# Designing a minibinder against an excisionase family DNA binding domain

The target is a DNA binding domain protein of the excisionase family, from Flavobacteriaceae.

Target sequence: MSSKIQVQRICEYCKEEFTAKKTTTKYCSHKCNSRHYKEKVKQAKISKSNEETTHKITLEVEKLNVLEFLTPKQVSVLLSCSIKTVYRNIKKGNIKAINFGERTIRVKRSDIDDLFKM

Starting minibinder: GSSKEERAKREAIRRSKKIYNKIKKKEYNSSEPMWEDLKKLSKFIKEHLGHKLSPKQRKLFELLQEAIKNRRDIKEVKNALMRFIMSLILD

Backbone model:
């Protein structure tokens, strides 16, 4: 009788039960090992890209946070929607706006904050 | 949408606004309760709305999830949450 270890383990990638020769074996095959590594690398790249995007957006939004009055374009940036959506919601009354005449529309920052009230 | 879908959307908005307002009003005495609330919110959204989000809503949700997972700066989390809330409201 061989003294070789045989243990049932669960592959960390495919989640299938398999027989391993070591108690520390993580993957049922080299293929699953490689796929898991490639997925980890892909997720790390996505995470870094998301981090950079979130940081850039936050810097832009914080510049807008000091403005008491915003243009419809600035509102669209703040709320991550199209300028068309901003104008539609002003027309509907969902976003209050002040018309200074001749295509000069401004939105008071406090009226944006009111959208988040319970 | 179905009645169940609309209820899940309204509940996601309600929970999201609650957390957003607590952050804005500085009503969290420490960070751990905030992270737990955010993790519960993320789980709820993923389970009940995950496949129903538009491409834009999904992108904003992914940015929010990343901010929560990595425990990013509170301003970044707040802004990501705000943008996601508005994507649901102005849909």
């Amino acid at each position: 009788m061989s003294s070789k270890i045989q243990v049932q383990r669960i592959c960390e990638y495919c989640k299938e039960e398999f027989t391993a020769k070591k108690t520390t074996t993580k993957y049922c095959s080299h293929k699953c090992n490689s796929r898991h590594y490639k997925e980890k690398v892909k997720q790390a790249k996505i995470s870094k890209s998301n981090e950079e995007t979130t940081h850039k957006i936050t810097l832009e939004v914080e510049k807008l946070n000091v403005l008491e009055f915003l243009t419809p374009k600035q509102v669209s940036v703040l709320l991550s929607c199209s300028i068309k959506t901003v104008y539609r919601n002003i027309k509907k009354g969902n976003i209050k706006a002040i018309n200074f005449g001749e295509r000069t529309i401004r939105v008071k920052r406090s009226d944006i904050d009111d959208l988040f009230k319970m | 949408g179905s009645s169940k879908e609309e209820r899940a959307k309204r509940e996601a908005i309600r929970r999201s606004k609650k957390i957003y307002n607590k952050i804005k009003k500085k009503e969290y005495n420490s960070s751990e309760p905030m992270w737990e609330d955010l993790k519960k919110l993320s789980k709820f959204i993923k389970e009940h709305l995950g496949h129903k989000l538009s491409p834009k809503q999904r992108k904003l949700f992914e940015l929010l999830q990343e901010a929560i997972k990595n425990r990013r700066d509170i301003k970044e989390v707040k802004n990501a949450l705000m943008r996601f809330i508005m994507s649901l409201i102005l849909d």

Every structure and binding effect here comes from computation rather than measurement.

## Round 1: R72K

Binding with R72K is predicted to worsen. Arg72, in a binder loop, rests against the target's Glu51 and forms a salt bridge with it. Lysine keeps the charge but finds no lasting contact, and binder contacts with the target's Ser47, Thr53 and Ser80 also go. Positive charge alone is apparently not enough here. The starting design remains the current lead.

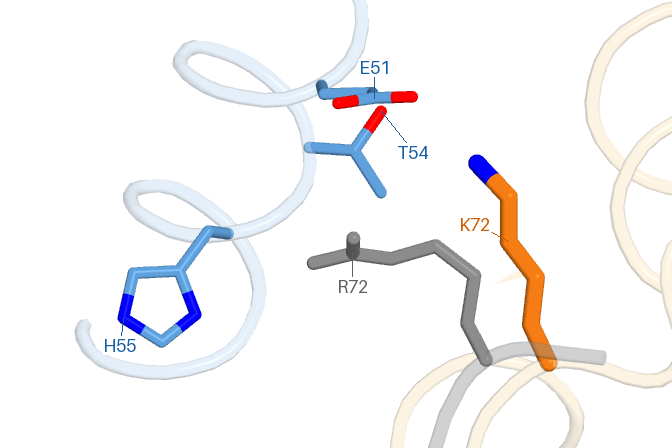
R72K beside the target's Glu51, Thr54 and His55, with the old side chain gray, the new one orange and target residues blue. These views use one predicted model apiece and draw its polar contacts as dashes; the description keeps to bonds found in a majority of the models.

## Round 2: S31L and R83Q

We try S31L with R83Q, and binding to the target rises, per the model. Position 31, in the binder's helix 2, makes no steady contact either way. In helix 4, Arg83 lies against the target's Ile57 and Ser80 and hydrogen bonds to the Val77 backbone. Gln83 bonds to the Leu78 backbone instead and nestles against Leu79 and Ser80.

The binder's Lys56 also gains a hydrogen bond to that serine, while its Leu60 loses contact there. This round cannot separate the replacements, and both enter the current lead.

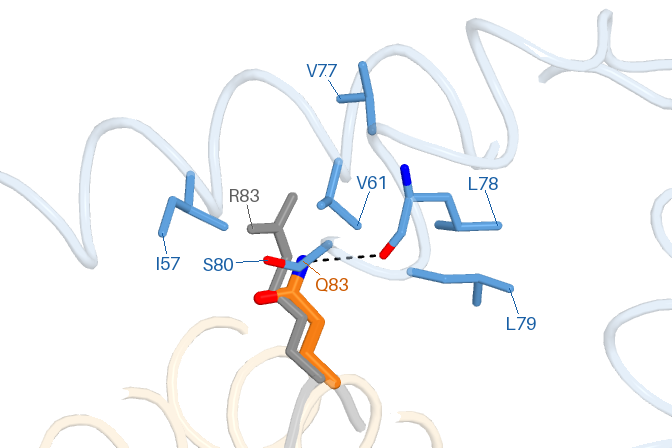
R83Q with the target's Ile57, Val77, Leu78, Leu79 and Ser80.

## Round 3: E66N

The predicted grip of the E66N variant on the target tightens. Glu66, in the binder's helix 3, hydrogen bonds to the target's Ser47 and leans on Asn50. Asparagine keeps both interactions and adds a bond to the Ser47 backbone, while the binder's Asn70 gains one to the target's Glu51. A short amide that can both donate and accept hydrogen bonds seems to suit this polar patch. E66N is carried forward.

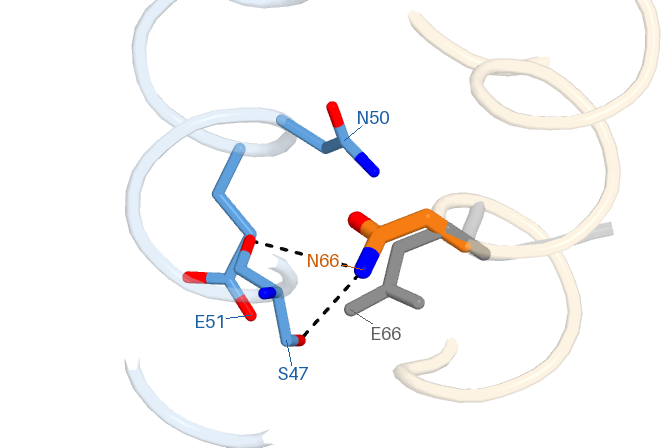
E66N with the target's Ser47, Asn50 and Glu51.

## Round 4: A80M

The thing to know about A80M is that it weakens the modelled interaction. Ala80, in the binder's helix 4, has no steady partner, whereas methionine reaches the target's Thr54 and Ile57. But the binder's Asn66 loses its bond to the target's Ser47 backbone, so the added bulk may shift the fit. Alanine stays.

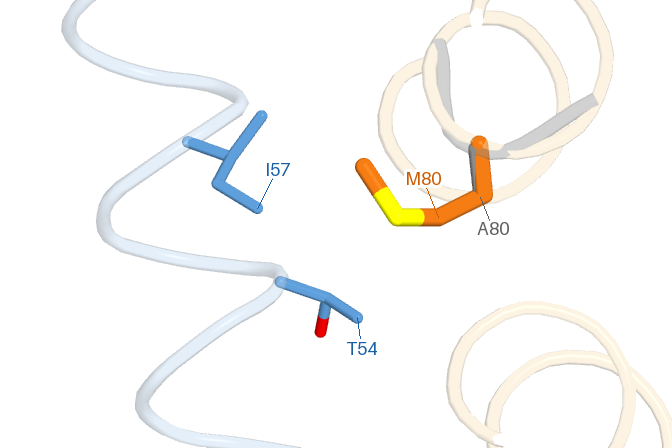
A80M with the target's Thr54 and Ile57.

## Round 5: E76D and A80M

Predicted binding with E76D and A80M worsens sharply. Glu76, in the binder's helix 4, lies along the target's Thr54, His55 and Thr58, hydrogen bonding to the histidine. The shorter aspartate touches Thr54 and bonds to Thr58 instead, while Met80 again meets Thr54 and Ile57.

The binder also loses links from Asn66, Asn79 and Asp91 to the target's Ser47 backbone, Glu62 and Lys92, respectively. The drop exceeds that of A80M alone, suggesting that aspartate adds a cost. Neither is kept.

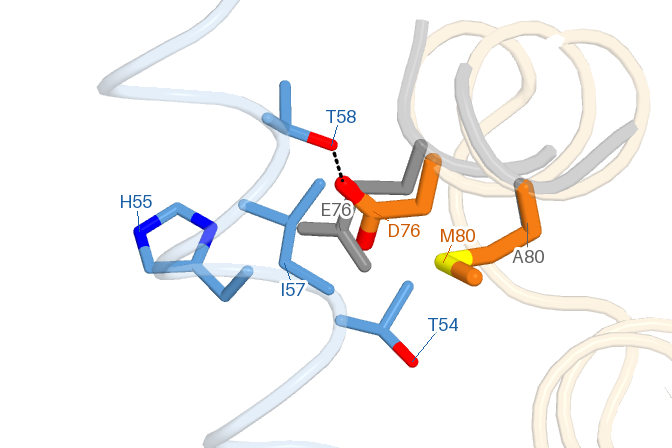
E76D and A80M with the target's Thr54, His55, Ile57 and Thr58.

## Round 6: L60N and R72L

Pairing L60N with R72L makes binding drop, per the model. Position 60, in the binder's helix 3, only grazes the target's Ser80 with either side chain. Leu72 gives up the salt bridge but lies against the target's Glu51 and Thr54. Elsewhere, the binder's Gln83 loses the target's Leu79, and its Asp91 loses Arg88 and Lys92. Either replacement could be responsible, and the current lead stands.

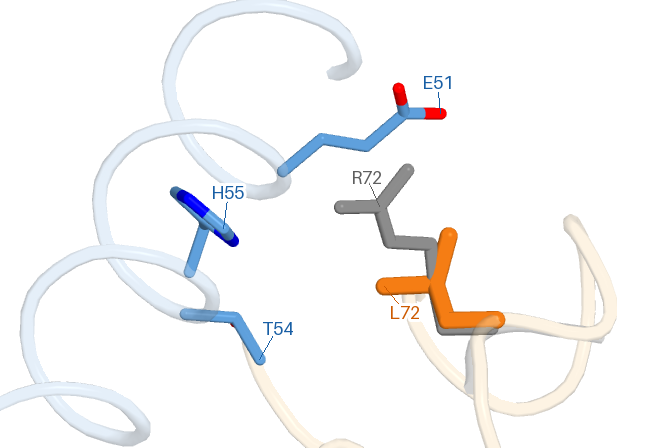
R72L with the target's Glu51, Thr54 and His55.

## Round 7: E76D

The computed grip of the E76D variant loosens. Aspartate again trades the target's His55 for a hydrogen bond to Thr58. The binder's Asn79 switches its own bond from the target's Glu62 to Thr58, and the binder's Met82 picks up Val61. With the charge unchanged, glutamate's extra reach is the likely advantage, and Glu76 stays.

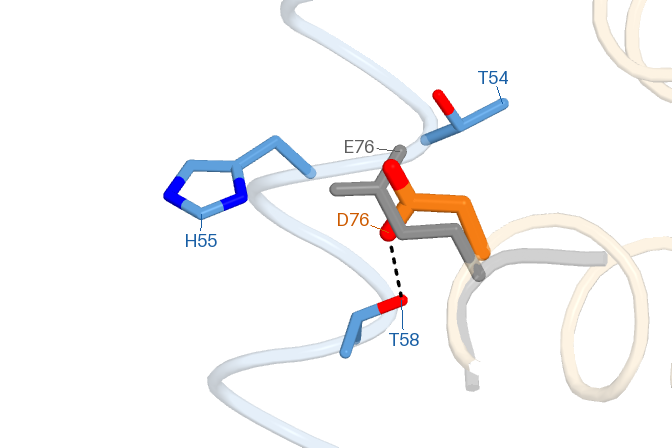
E76D with the target's Thr54, His55 and Thr58.

## Round 8: D91Q

D91Q leaves the predicted interaction with the target about where it was. The binder's last residue hydrogen bonds through its backbone to the target's Arg88 and Asn89, and glutamine preserves this. Only the salt bridge to Lys92 goes, and it appears to matter little. The current lead keeps Asp91.

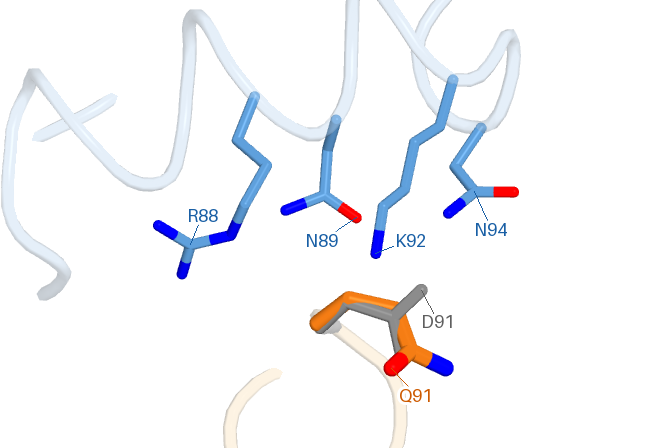
D91Q with the target's Arg88, Asn89, Lys92 and Asn94.

## Round 9: Q83E

Binding with Q83E is predicted to worsen greatly. Gln83 bonds to the target's Leu78 backbone and sits against Leu79 and Ser80, but the glutamate variant cannot be placed reliably, so its contacts are unknown. Plausibly, glutamate fails to donate a hydrogen bond to the backbone carbonyl and brings negative charge into a sheltered spot. Glutamine stays.

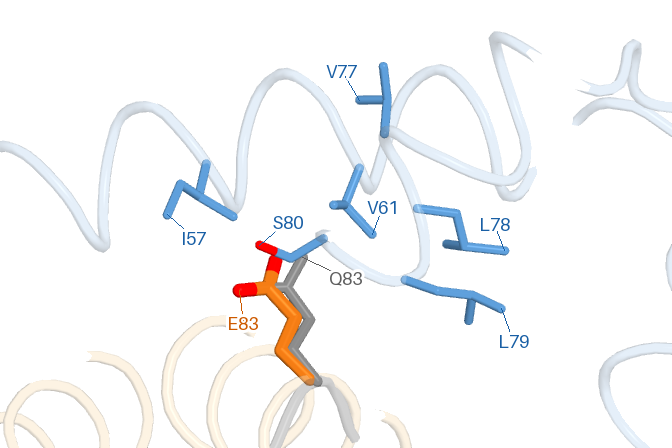
Q83E laid onto the earlier design's pose, with the target's Val77, Leu78, Leu79 and Ser80.

## Round 10: N21D

We try N21D, and binding falls steeply, per the model. Asn21, in the binder's helix 1, hydrogen bonds to the target's Phe116 backbone. Aspartate holds no contact, and the binder's Lys17 loses both the target's Leu115 backbone and Met118. As in the previous round, an amide becomes an acid, and the missing donor is a likely cause. Asn21 is retained.

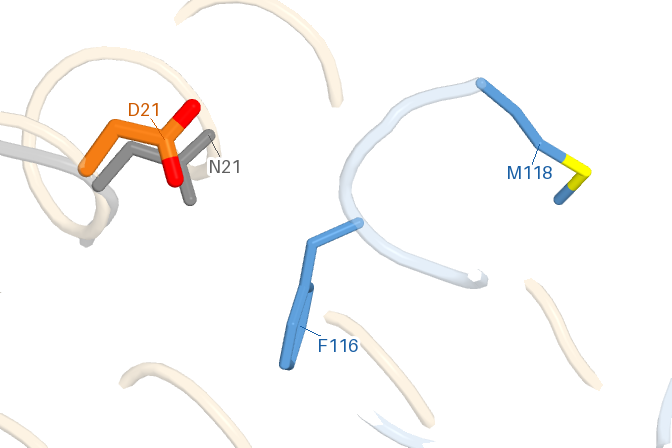
N21D with the target's Phe116 and Met118.

## Round 11: R14V and K59L

With R14V and K59L, the predicted grip neither tightens nor loosens appreciably. In the binder's helix 1, valine settles against the target's Met118, which arginine only brushes. In helix 3, leucine forfeits Lys59's hydrogen bond to the target's Asn50. The effects may cancel, or both may be small. Neither replacement is adopted.

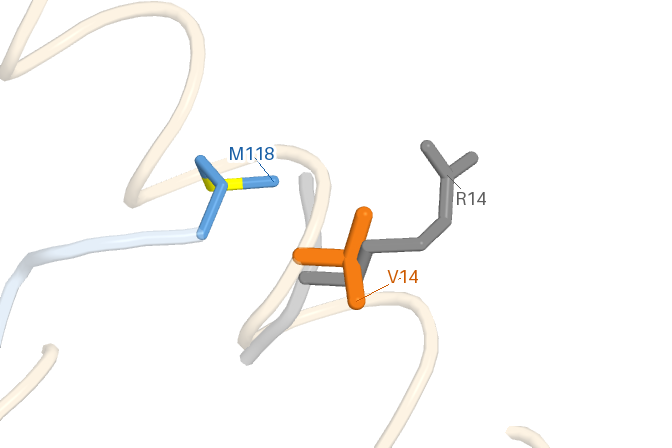
R14V with the target's Met118.

## Round 12: N70S and L90I

Together, N70S and L90I greatly weaken the modelled interaction. Asn70, in the binder's helix 3, hydrogen bonds to the target's Ser47 and Glu51, while the shorter serine scarcely reaches Glu51. In the binder's tail, Leu90 fits against the target's Thr85, Asn89 and Ile95, but isoleucine, which branches nearer the backbone, keeps only Asn89. Both sites lose contacts, so the cost cannot be assigned to one. The current lead is unchanged.

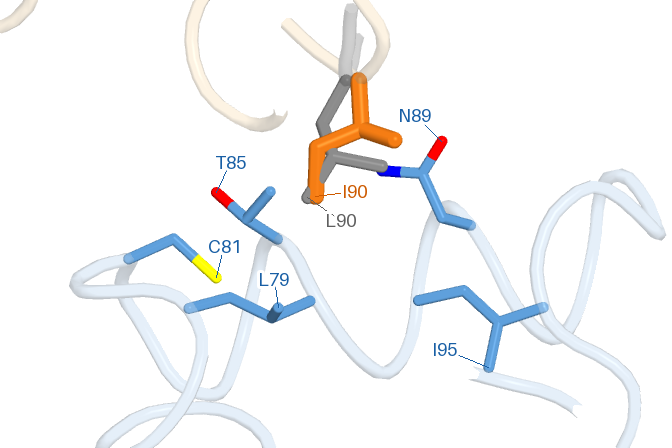
L90I with the target's Thr85, Asn89 and Ile95.

## Round 13: M86Y

Predicted binding with M86Y worsens. Met86, in the binder's helix 4, sits among the target's hydrophobic Leu79, Leu115 and Phe116. Tyrosine keeps these and adds Ile112, including a hydrogen bond to its backbone. The binder's Tyr20 and Lys24 gain contacts with the target's Asp113, but its Asn21 loses the Phe116 backbone bond. The rigid ring may displace helix 1 in a way the new contacts cannot repay. Methionine stays.

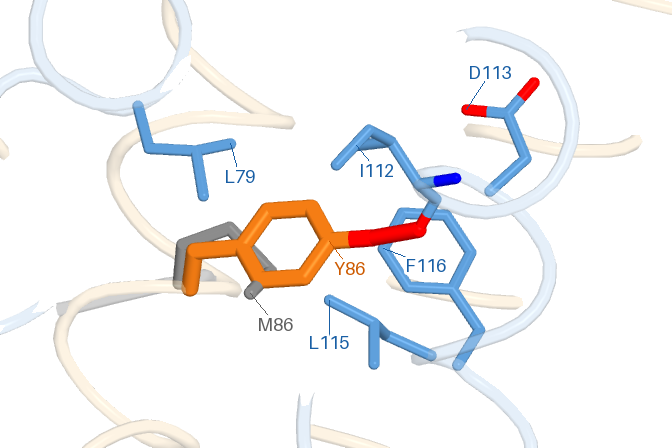
M86Y with the target's Leu79, Ile112, Asp113, Leu115 and Phe116.

## Round 14: E62I

We try E62I, and binding holds roughly steady, per the model. Position 62, in the binder's helix 3, only skims the target's Asn50 as either residue. It seems too peripheral for the swap to matter, and the current lead keeps glutamate.

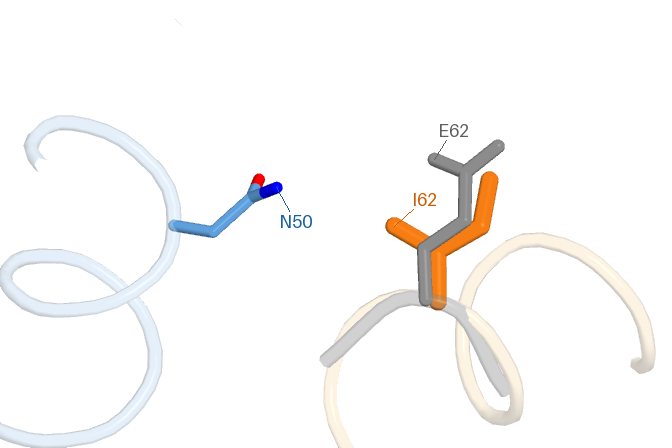
E62I with the target's Asn50.

## Round 15: Y20F

The predicted grip of the Y20F variant loosens dramatically. Tyr20, in the binder's helix 1, rests against the target's Phe116. Phenylalanine removes only the hydroxyl, yet no dependable bound arrangement emerges. The contacts do not explain this, since that hydroxyl shows no steady bond to the target. Tyrosine stays.

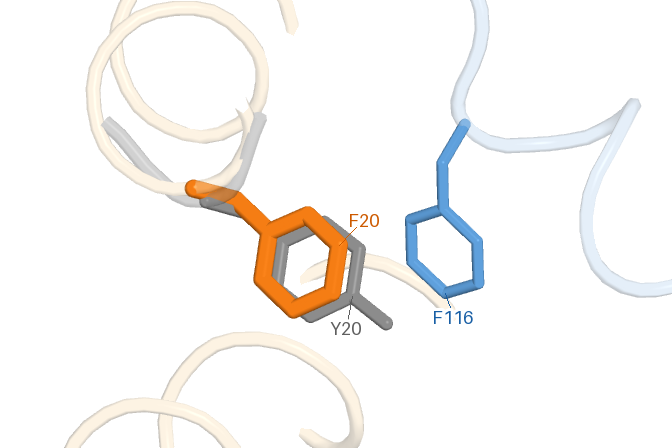
Y20F with the target's Phe116.

## Round 16: Q83R

The thing to know about Q83R is that it weakens the computed interaction. The restored arginine touches the target's Ile57 and hydrogen bonds to Ser80 and the Val77 and Leu78 backbones, and the binder's Leu60 regains Ser80. However, glutamine's contact with the target's Leu79 is lost.

This reversal supports R83Q as a real contributor in round 2. A compact, neutral donor seems to fit better than either charged residue tried, so Gln83 remains.

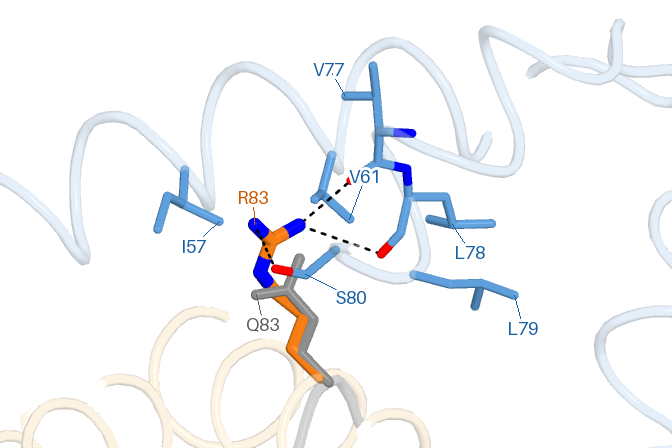
Q83R with the target's Ile57, Val77, Leu78, Leu79 and Ser80.

## Round 17: R72L

Binding with R72L is predicted to improve. Leucine drops the salt bridge to the target's Glu51 but keeps touching that residue and adds Thr54, with no losses elsewhere. Since lysine kept the charge and fared worse, close packing appears to count for more here. The result also points to L60N as the liability in round 6, at least in that pairing. R72L joins the current lead.

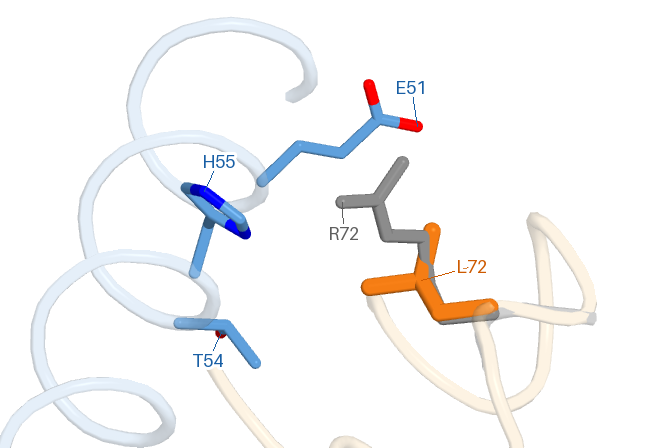
R72L with the target's Glu51, Thr54 and His55.

## Round 18: K18I and A80M

With K18I and A80M, binding drops, per the model. In the binder's helix 1, isoleucine lies against the target's Met118, which lysine hardly reaches. Met80 again meets the target's Thr54 and Ile57, while the binder's Leu90 slips off Thr85 and Ile95. This fits the earlier cost of A80M, though K18I's own effect is unknown. Neither is kept.

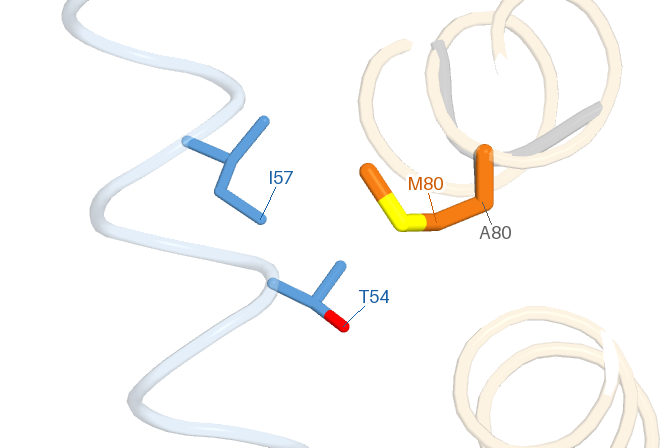
A80M with the target's Thr54 and Ile57.

## Round 19: E76D

The modelled grip of the E76D variant loosens on this background too. Aspartate again bonds to the target's Thr58 in place of His55. The binder's Asn70 loses its bond to the target's Glu51, and its Leu90 loses Thr85 and Ile95. The shorter side chain may pull the wider interface out of register, so Glu76 stays.

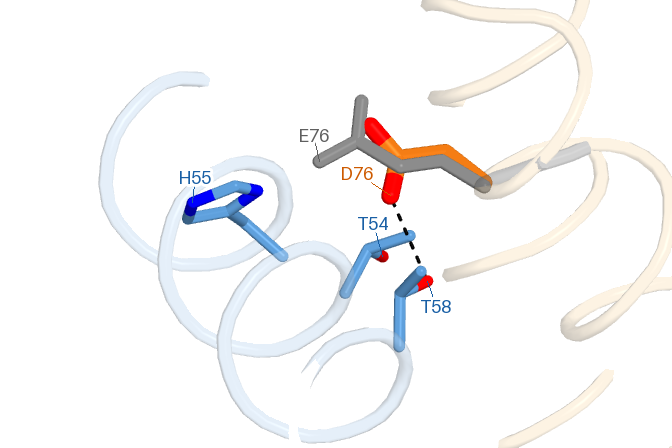
E76D with the target's Thr54, His55 and Thr58.

## The final design

The best design is the round 17 lead, carrying S31L, E66N, R72L and R83Q. It is predicted to bind far better than the start, with a confidently modelled interface.

Final sequence: GSSKEERAKREAIRRSKKIYNKIKKKEYNSLEPMWEDLKKLSKFIKEHLGHKLSPKQRKLFELLQNAIKNRLDIKEVKNALMQFIMSLILD

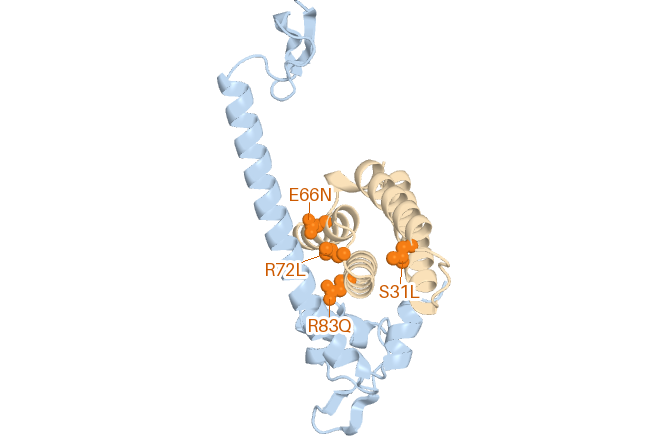
The final complex, with the target pale blue, the binder pale orange and the side chains that differ from the start as orange spheres.

## What this target wants

The predictions favor a hydrophobic cluster of binder residues, Tyr20, Met82, Ile85 and Met86, around the target's Phe116, with Leu90 covering Thr85, Asn89 and Ile95. Of these, only positions 20 and 86 were changed alone, and they prefer tyrosine and flexible methionine, respectively.

They also favor neutral amides facing the target's backbone: binder Asn21 at Phe116, Asn66 at Ser47 and Gln83 at Leu78. Along the target's helix from Ser47 to Thr58, the preferred binder also uses Asn70 for hydrogen bonds, Leu72 for packing and Glu76 for its reach to His55. Binder positions 62 and 91 look tolerant of the replacements tried.

In the binder, the predictions argue against acids at 21 and 83, arginine at 83, lysine at 72, aspartate at 76, phenylalanine at 20, and added bulk such as methionine at 80 or tyrosine at 86. A new contact is worth little here if it unsettles the ones already in place.